# Nanobody mutations against a Sutterellaceae ACT domain-containing protein

The target is an ACT domain-containing protein from Sutterellaceae, or possibly one domain of it. The site spans a set of strands, neighbouring helices and a loop near the C terminus.

Target sequence: MENRVVVAVIGLDQPGVVACVSQVFTKLGCNIQEMTQTALQNQFAGIYIVNKPSELSNEALQDELTKATAAKKQLLTIVARDYEQAKAGQGEETEPFVISVYGEDRNDIVGTFARIFGAQNINIDSLRAFALGGNESMQVFEVSIPVSIDTRSLHKVLLERAKSMQLHLTMQHRAIFEAVHRVAIDQ

Starting nanobody: QVQLQESGGGLVQPGGSLRLSCAASGFKLILYPMSWVRQAPGEGREWVSTIGGPLGETYYADSVKGRFTIARDNVKNTLYLLMDSLKSDDTAVYYCARHPAYGEDRIYWGQGTQVTVSS

Here is the predicted structure of the unmutated complex.
């Protein structure tokens, strides 16, 4: 009998981290269902969705991972927690949009727009920040907008907020980015 | 206000290379999907390549794939088309185009730059 667990690994990005973590999973009879990782400024972050034997506790798995990585002198923090499945029929149909905010860098840009999205139950699927030279930056929000939301009204709210912060904002349906090369030229 | 100005065209022999530039003003080109489109004499416009807005994904027509590269310099606000292994069939006026964002309804075009591939 197996249970799904979420394992998060964060710390210094060093060779052999994934190999070490994966070997512990194999030793303990665990199977990786999905994984992803990234590194930011030499800091590693990885998330693993793992099937573990039901008799293996989350704490025992976490302790074994911590022990193995420490023995390799890897500077990592490891957390294991139960997998929580989204309930069937949760959420309404959504459409994917890309919202870009450009201007002078400020510490309140992400928080300001994230609050607007959260208040409208709009999920941020991905967020990336770019330095653009000088003191300028861009934040790109990939969001899932519920079909019940009036996107024209949302766009107006976002534009007015960006303007009040002396920022420029654009919004585009994600499918338009992927299809623009085939459709717009016929115009 | 929105302006696109192409340059870098010219006469080149088959197998040669050119780099086209499209200087943008009145907007930040990273915010918009941008395309290169070409038109040979007496023919309709033919899509060449697109770089998708902030995400930067690139797309190419089959006729140029592997030979042409679309790129941009966001500091200079300039779009590029790097053309290698040029053929006589590549002879055309090349235009830079800005596609609309949400709430906009037109494509903005540059004036074009002539590329002639001839021995």
């Amino acid at each position: 009998m197996e249970n799904r667990v979420v394992v998060a690994v964060i710390g210094l990005d060093q060779p052999g981290v994934v190999a070490c973590v994966s070997q512990v999973f194999t030793k303990l009879g665990c199977n990786i269902q999905e994984m992803t990782q990234t590194a930011l400024q030499n800091q590693f972050a990885g998330i693993y969705i793992v099937n573990k034997p039901s008799e293996l506790s989350n704490e025992a798995l976490q302790d074994e991972l911590t022990k193995a990585t420490a023995a390799k002198k890897q500077l990592l923090t490891i957390v294991a927690r139960d997998y929580e499945q989204a309930k069937a029929g949760q959420g309404e149909e959504t459409e994917p949009f890309v919202i870009s905010v450009y201007g002078e860098d400020r510490n309140d840009i992400v928080g300001t727009f994230a609050r607007i999205f959260g208040a409208q139950n709009i999920n941020i699927d991905s967020l990336r920040a770019f330095a653009l030279g000088g003191n300028e930056s861009m934040q790109v929000f990939e969001v899932s907008i519920p079909v019940s939301i009036d996107t024209r009204s949302l766009h107006k709210v976002l534009l007015e907020r960006a303007k009040s912060m002396q920022l420029h904002l654009t919004m585009q349906h994600r499918a338009i980015f992927e299809a623009v090369h085939r459709v717009a030229i016929d115009q | 206000q929105v302006q696109l100005q192409e340059s870098g065209g010219g006469l080149v022999q088959p197998g040669g290379s050119l780099r086209l530039s499209c200087a943008a003003s009145g907007f930040k080109l990273i915010l918009y999907p941008m395309s290169w489109v070409r038109q040979a004499p007496g023919e309709g416009r033919e899509w060449v390549s697109t770089i998708g807005g902030p995400l930067g994904e690139t797309y190419y027509a089959d006729s140029v794939k592997g030979r042409f590269t679309i790129a941009r310099d966001n500091v200079k606000n300039t779009l590029y088309l790097l053309m290698d292994s040029l053929k006589s069939d590549d002879t055309a006026v090349y235009y830079c185009a800005r596609h609309p964002a949400y709430g906009e309804d037109r494509i903005y075009w540059g004036q074009g730059t002539q590329v002639t591939v001839s021995s």

Every structure and effect described here is computed rather than measured. Residues are numbered sequentially along each chain, not by an antibody scheme, and both chains have a Tyr102.

At the start, the binder's CDR1 lies against target Tyr102, Met138 and Thr170, CDR2 against Val140, Glu142 and Phe177, and CDR3 reaches the helix bearing Thr151 and His155. All mutations are in the binder, and each mutant is built on the running best and compared with it.

1. Assuming the binder acquires L55D+Y59D, the complex is predicted to be about as stable as before. In CDR2, Leu55 rests on target Glu142, whereas Asp55 forms a salt bridge with target Arg128 and touches Phe130. Position 59 stays against target His181. Binder Glu57 loses its salt bridge to target Arg174, so gains and losses may cancel. Neither mutation is kept.

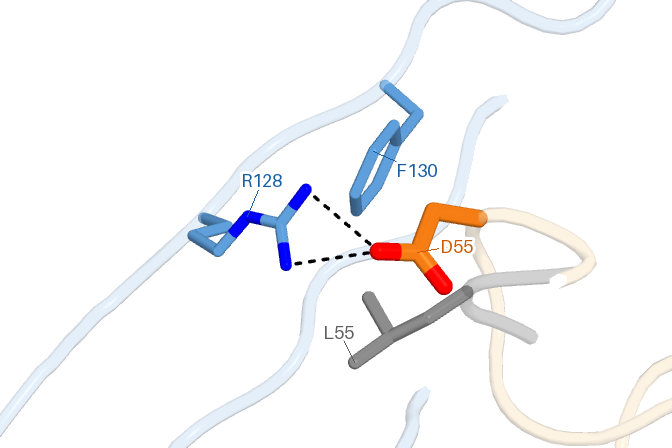
L55D near target Arg128 and Phe130, with the old binder laid onto the new pose (old side chain gray, new orange, target residues blue). Here and below, any dashes link polar atoms that lie close in one sampled model; only those that persist from model to model count as bonds in the text.

2. The Y32S mutant is expected to bind the target less avidly than the running best. Tyr32 in CDR1 leans on target Thr170, in a strand, while serine makes no lasting contact, probably because it is too short. Tyr32 stays.

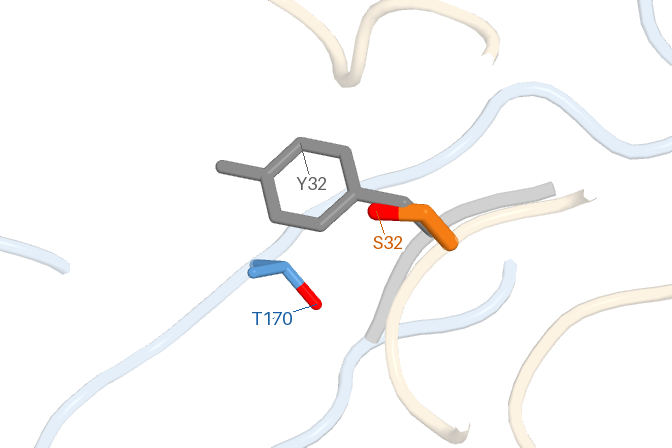
Y32S beside target Thr170.

3. Against the target, the Y59W+A101L form is predicted to perform better than the running best. In CDR3, Ala101 only grazes the target, while Leu101 packs against Thr170 and Gln172. In CDR2, the ring at position 59 moves from target His181 to Phe177. Both larger side chains may bury more surface, but their effects cannot be separated. Both are carried forward.

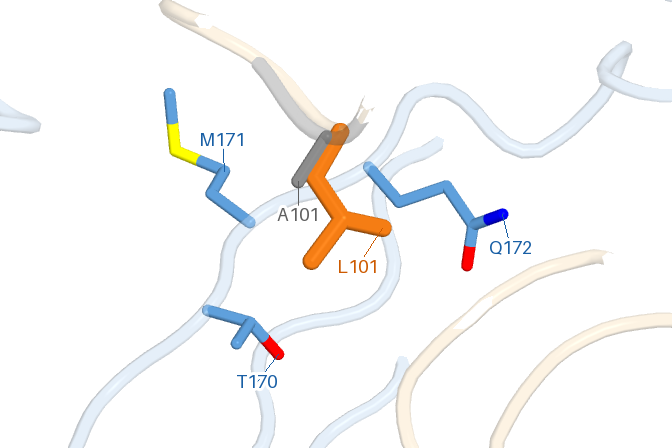
A101L with target Thr170, Met171 and Gln172.

4. With Y102V in the binder, the modelled complex is less stable. This CDR3 tyrosine sits among target Phe97, Thr151, Arg152, His155 and Met171, hydrogen bonding to Thr151 and the Arg152 backbone. Valine keeps the backbone pairing with Met171 but no longer reaches Phe97, Thr151 or Arg152, which suggests that the ring and hydroxyl matter. Tyrosine is retained.

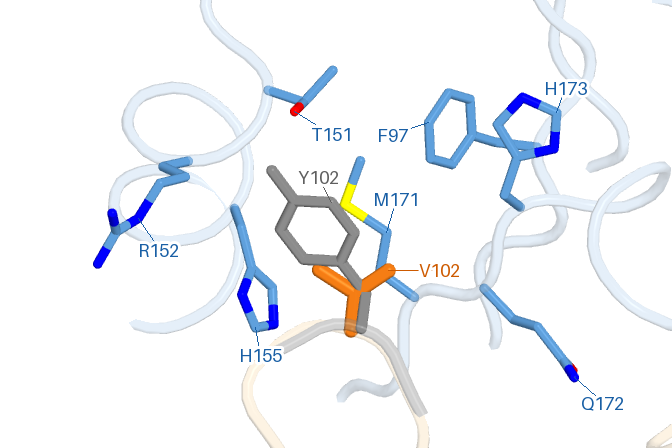
Y102V with target Phe97, Thr151, Arg152, His155 and Met171.

5. The L55Y mutant is predicted to bind more avidly than the running best. Leu55 touches target Val98 and Glu142. With tyrosine the pose shifts, and the side chain lies against target Arg128, Phe130, Val140 and Phe177 while hydrogen bonding to Glu142. A ring with a polar tip seems to suit this mix of nonpolar and charged residues. Binder Lys28 also gains target His168, and binder Ile30 gains target Tyr102 and Leu132. L55Y joins the running best.

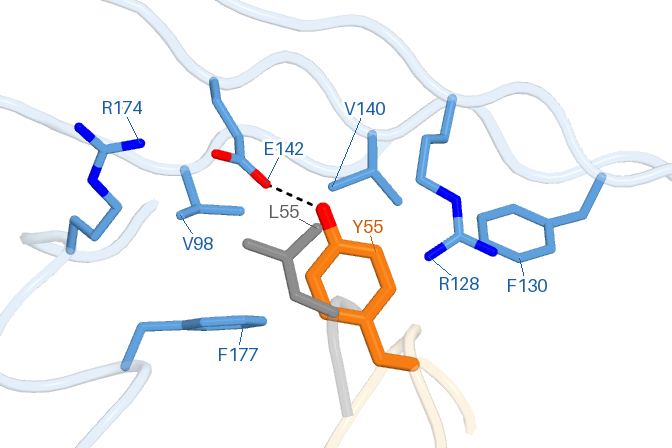
L55Y with target Val98, Arg128, Phe130, Val140, Glu142 and Phe177.

6. The W59Y+L101G form is computed to perform about on a par with the running best. Gly101 gives up leucine's packing on target Thr170 and Gln172, and position 59 moves from target His181 to Val180. New hydrogen bonds may compensate, linking the binder's Leu31 backbone to target Thr170 and binder Thr50 to the target's Val180 backbone. Trp59 and Leu101 remain, though neither appears indispensable.

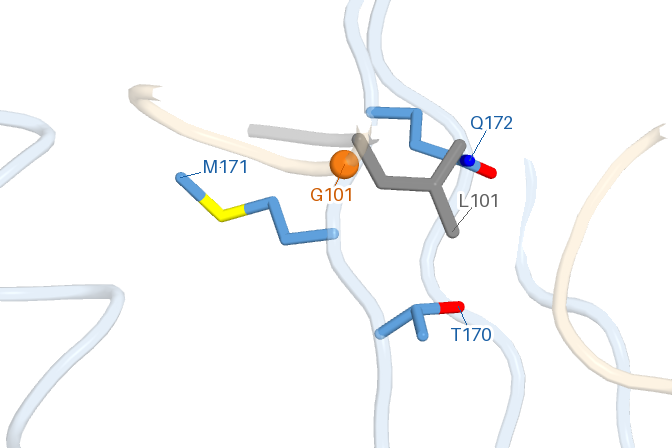
L101G with target Thr170, Met171 and Gln172.

7. If the binder takes on Y32L, the complex is expected to be far less stable. Like serine, leucine at this CDR1 position has no persistent contact with target Thr170. Binder Pro54 and Tyr55 also come away from target Phe177. Hydrophobicity alone seems insufficient, and the ring may help position the neighbouring loops. The mutation is dropped.

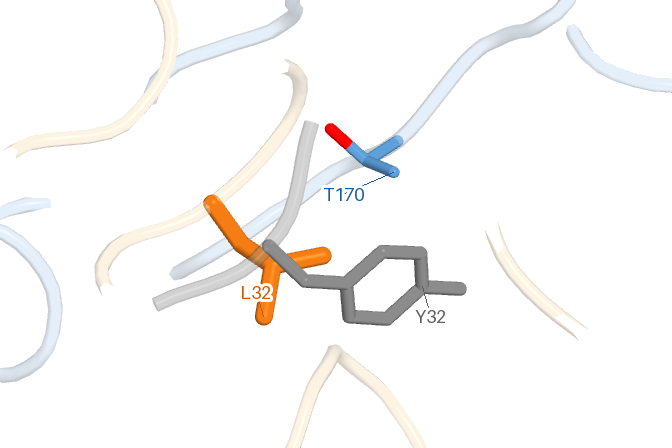
Y32L beside target Thr170.

8. The Y102E mutant is predicted to bind far less avidly than the running best. Glutamate merely brushes target Met171, Gln172, His173 and Ile176. The tyrosine's packing and hydrogen bonds vanish, including the backbone pairing that valine preserves. A likely reason is the cost of burying a charge in partly nonpolar surroundings. The binder keeps Tyr102.

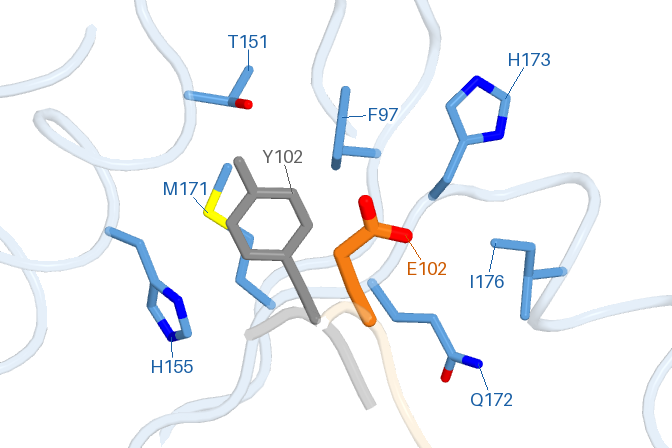
Y102E with target Phe97, Thr151, His155, Met171, Gln172, His173 and Ile176.

9. The L31P+L101F form performs far worse than the running best in the prediction. Leu31 in CDR1 nestles among target Ser100, Tyr102, Met138, His168 and Thr170, of which proline retains only Tyr102 and Thr170. Phe101 keeps leucine's partners and adds target Phe177, which binder Tyr55 loses. Either thinner CDR1 packing or crowding by the new ring could be responsible. Neither mutation is adopted.

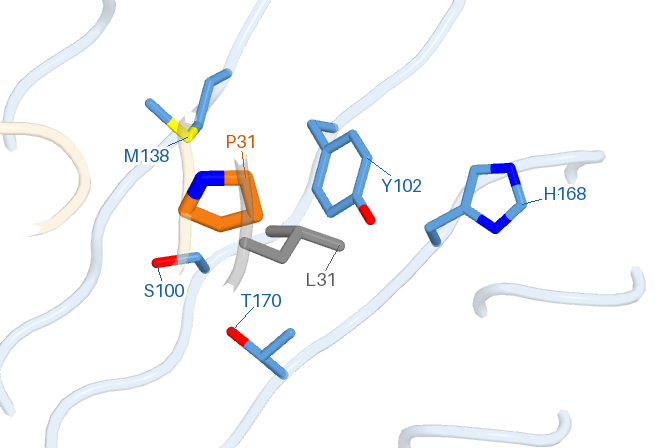
L31P with target Ser100, Tyr102, Met138, His168 and Thr170.

10. Assuming the binder acquires L31N+S35Y, the predicted complex is far less stable. Both lie in CDR1: asparagine replaces the well-packed Leu31, and a bulky ring replaces Ser35, which has no regular target partner. The mutant cannot be placed reliably on the target, so contacts cannot explain the result. The pair is discarded.

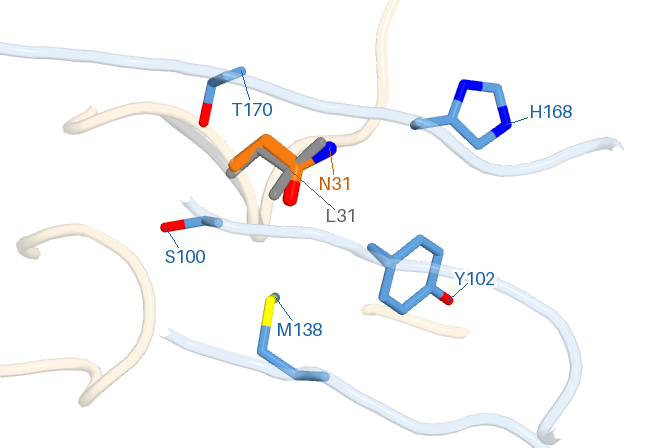
L31N, laid onto the earlier design's pose, with target Ser100, Tyr102, Met138, His168 and Thr170.

11. The Y55R mutant is expected to bind far less avidly than the running best. Arg55 forms a salt bridge with target Glu142 but sits close to the like charge of target Arg174. The pose shifts, and the tyrosine's packing on target Arg128, Phe130, Val140 and Phe177 is gone. Repulsion and lost packing probably outweigh the ion pair. Tyr55 stays.

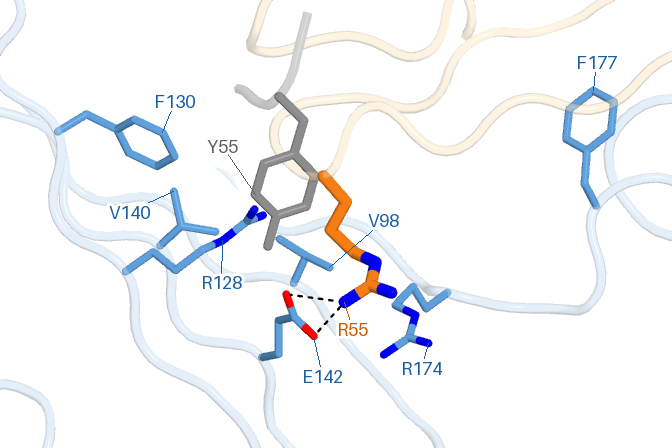
Y55R with target Arg128, Phe130, Val140, Glu142, Arg174 and Phe177.

12. Against the target, the Y55N form is modelled as performing worse than the running best. In a shifted pose, Asn55 touches target Val98 and Glu142, much as leucine does, and its backbone hydrogen bonds to target Arg128. Polarity apparently cannot replace the ring's contact with target Phe130, Val140 and Phe177. The running best is unchanged.

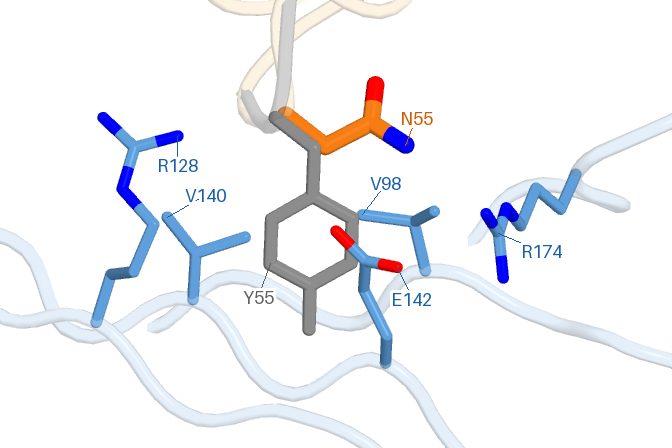
Y55N, with the old binder laid onto the new pose, near target Val98, Arg128, Val140, Glu142 and Arg174.

13. With L31H in the binder, the computed complex is far less stable. Of leucine's partners on the strands, histidine keeps only target Tyr102, and binder Lys28 and Ile30 both lose that residue. A flat, polar ring seems a poor match for the space leucine fills. Leu31 is retained.

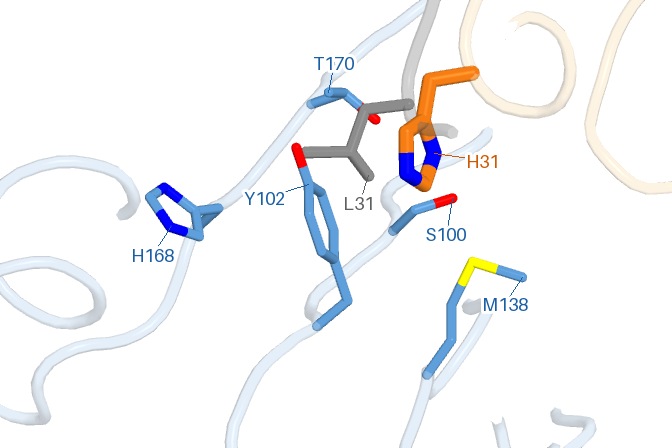
L31H with target Ser100, Tyr102, Met138, His168 and Thr170.

14. The L31E mutant is predicted to bind far less avidly than the running best. Glu31 hydrogen bonds to target His168 and still touches Thr170, but leaves target Ser100, Tyr102 and Met138. Binder Ile30 also loses target Tyr102 and Leu132. The new bond apparently does not repay the lost nonpolar packing, and the mutation is dropped.

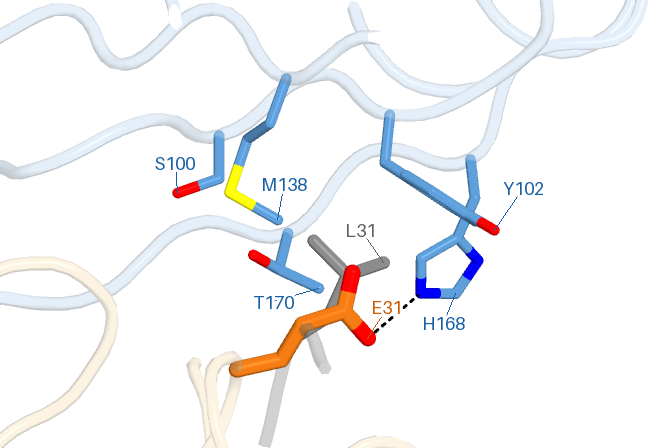
L31E with target Ser100, Tyr102, Met138, His168 and Thr170.

15. The P33Q form is expected to perform worse than the running best. Gln33 keeps proline's contact with target Val180, adds Phe177 and hydrogen bonds to that residue's backbone. Elsewhere in CDR1, however, Lys28, Leu31 and Tyr32 lose target His168, Ser100 and Thr170 respectively. Proline's rigidity may hold the loop in a useful shape. Pro33 stays.

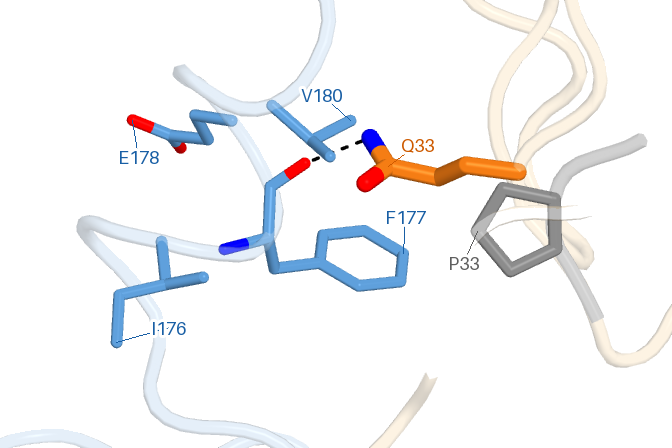
P33Q with target Ile176, Phe177, Glu178 and Val180.

16. If the binder takes on K28F, the complex is predicted to be more stable. Phe28 in CDR1 meets target Tyr102 and His168 just as lysine does, so the contacts alone do not explain the gain. A phenyl ring may pack against these aromatic side chains better than a flexible, charged chain. K28F is carried forward.

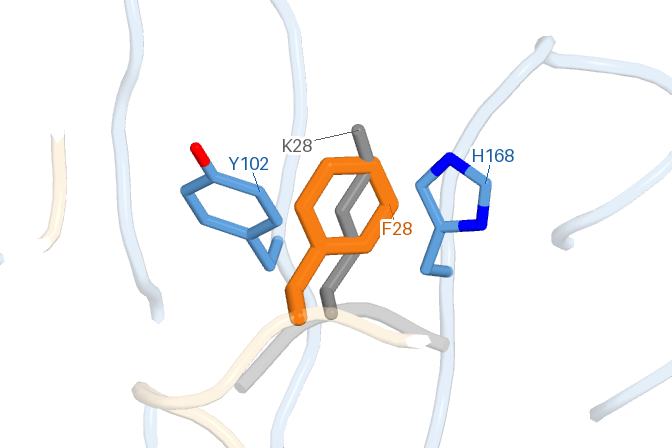
K28F with target Tyr102 and His168.

17. The P33S+T50I mutant is expected to bind far less avidly than the running best. Ser33 loses target Val180 and only skims Phe177, while Ile50 in CDR2 keeps threonine's contact with target His181 and adds Val180. Binder Tyr32 loses target Thr170, as with P33Q, and binder Trp59 loses Val180. A looser CDR1 is plausible, but isoleucine may also contribute. Neither mutation is kept.

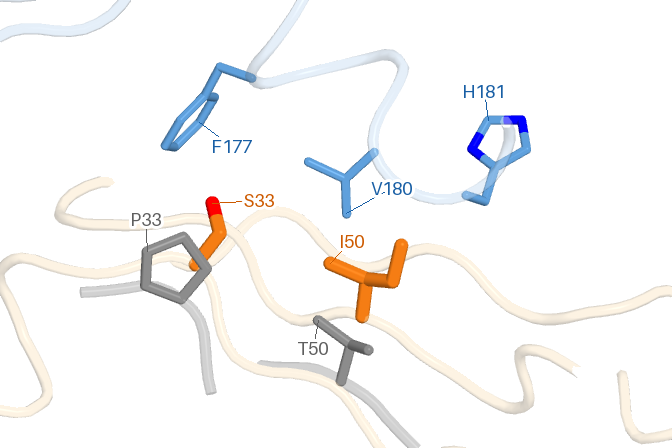
P33S+T50I with target Phe177, Val180 and His181.

The best design overall carries K28F+L55Y+Y59W+A101L. It is predicted to bind far better than the starting nanobody, with moderate confidence in the modelled interface.

Final nanobody: QVQLQESGGGLVQPGGSLRLSCAASGFFLILYPMSWVRQAPGEGREWVSTIGGPYGETWYADSVKGRFTIARDNVKNTLYLLMDSLKSDDTAVYYCARHPLYGEDRIYWGQGTQVTVSS

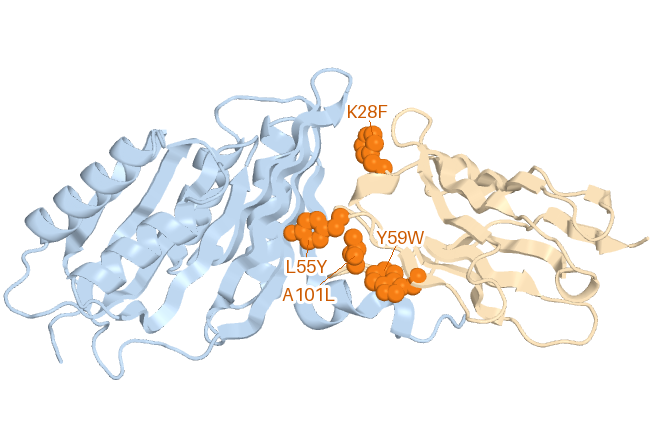
The whole final complex, with the target pale blue, the binder pale orange and side chains that differ from the start as orange spheres.

For this target, the predictions favor aromatic and nonpolar packing supported by hydrogen bonds. Binder Leu31, Tyr32, Tyr55 and Tyr102 appear to carry the interface. Position 31 prefers leucine against the target strands around Met138, with tyrosine at 32 on target Thr170. Positions 55 and 102 each prefer a ring with a hydroxyl, the former reaching target Glu142 and the latter the helix at Thr151. Phenylalanine is favored over lysine at 28, and proline is best kept at 33. Trp59 and Leu101 help as a pair, although tyrosine and glycine together do about as well once Tyr55 is present.

The predictions disfavor polar or charged residues at binder position 31, arginine at 55, and replacing the tyrosines at 32, 55 or 102 with non-aromatic side chains. A new hydrogen bond or salt bridge brings no predicted gain in these mutants when it comes at the expense of existing packing.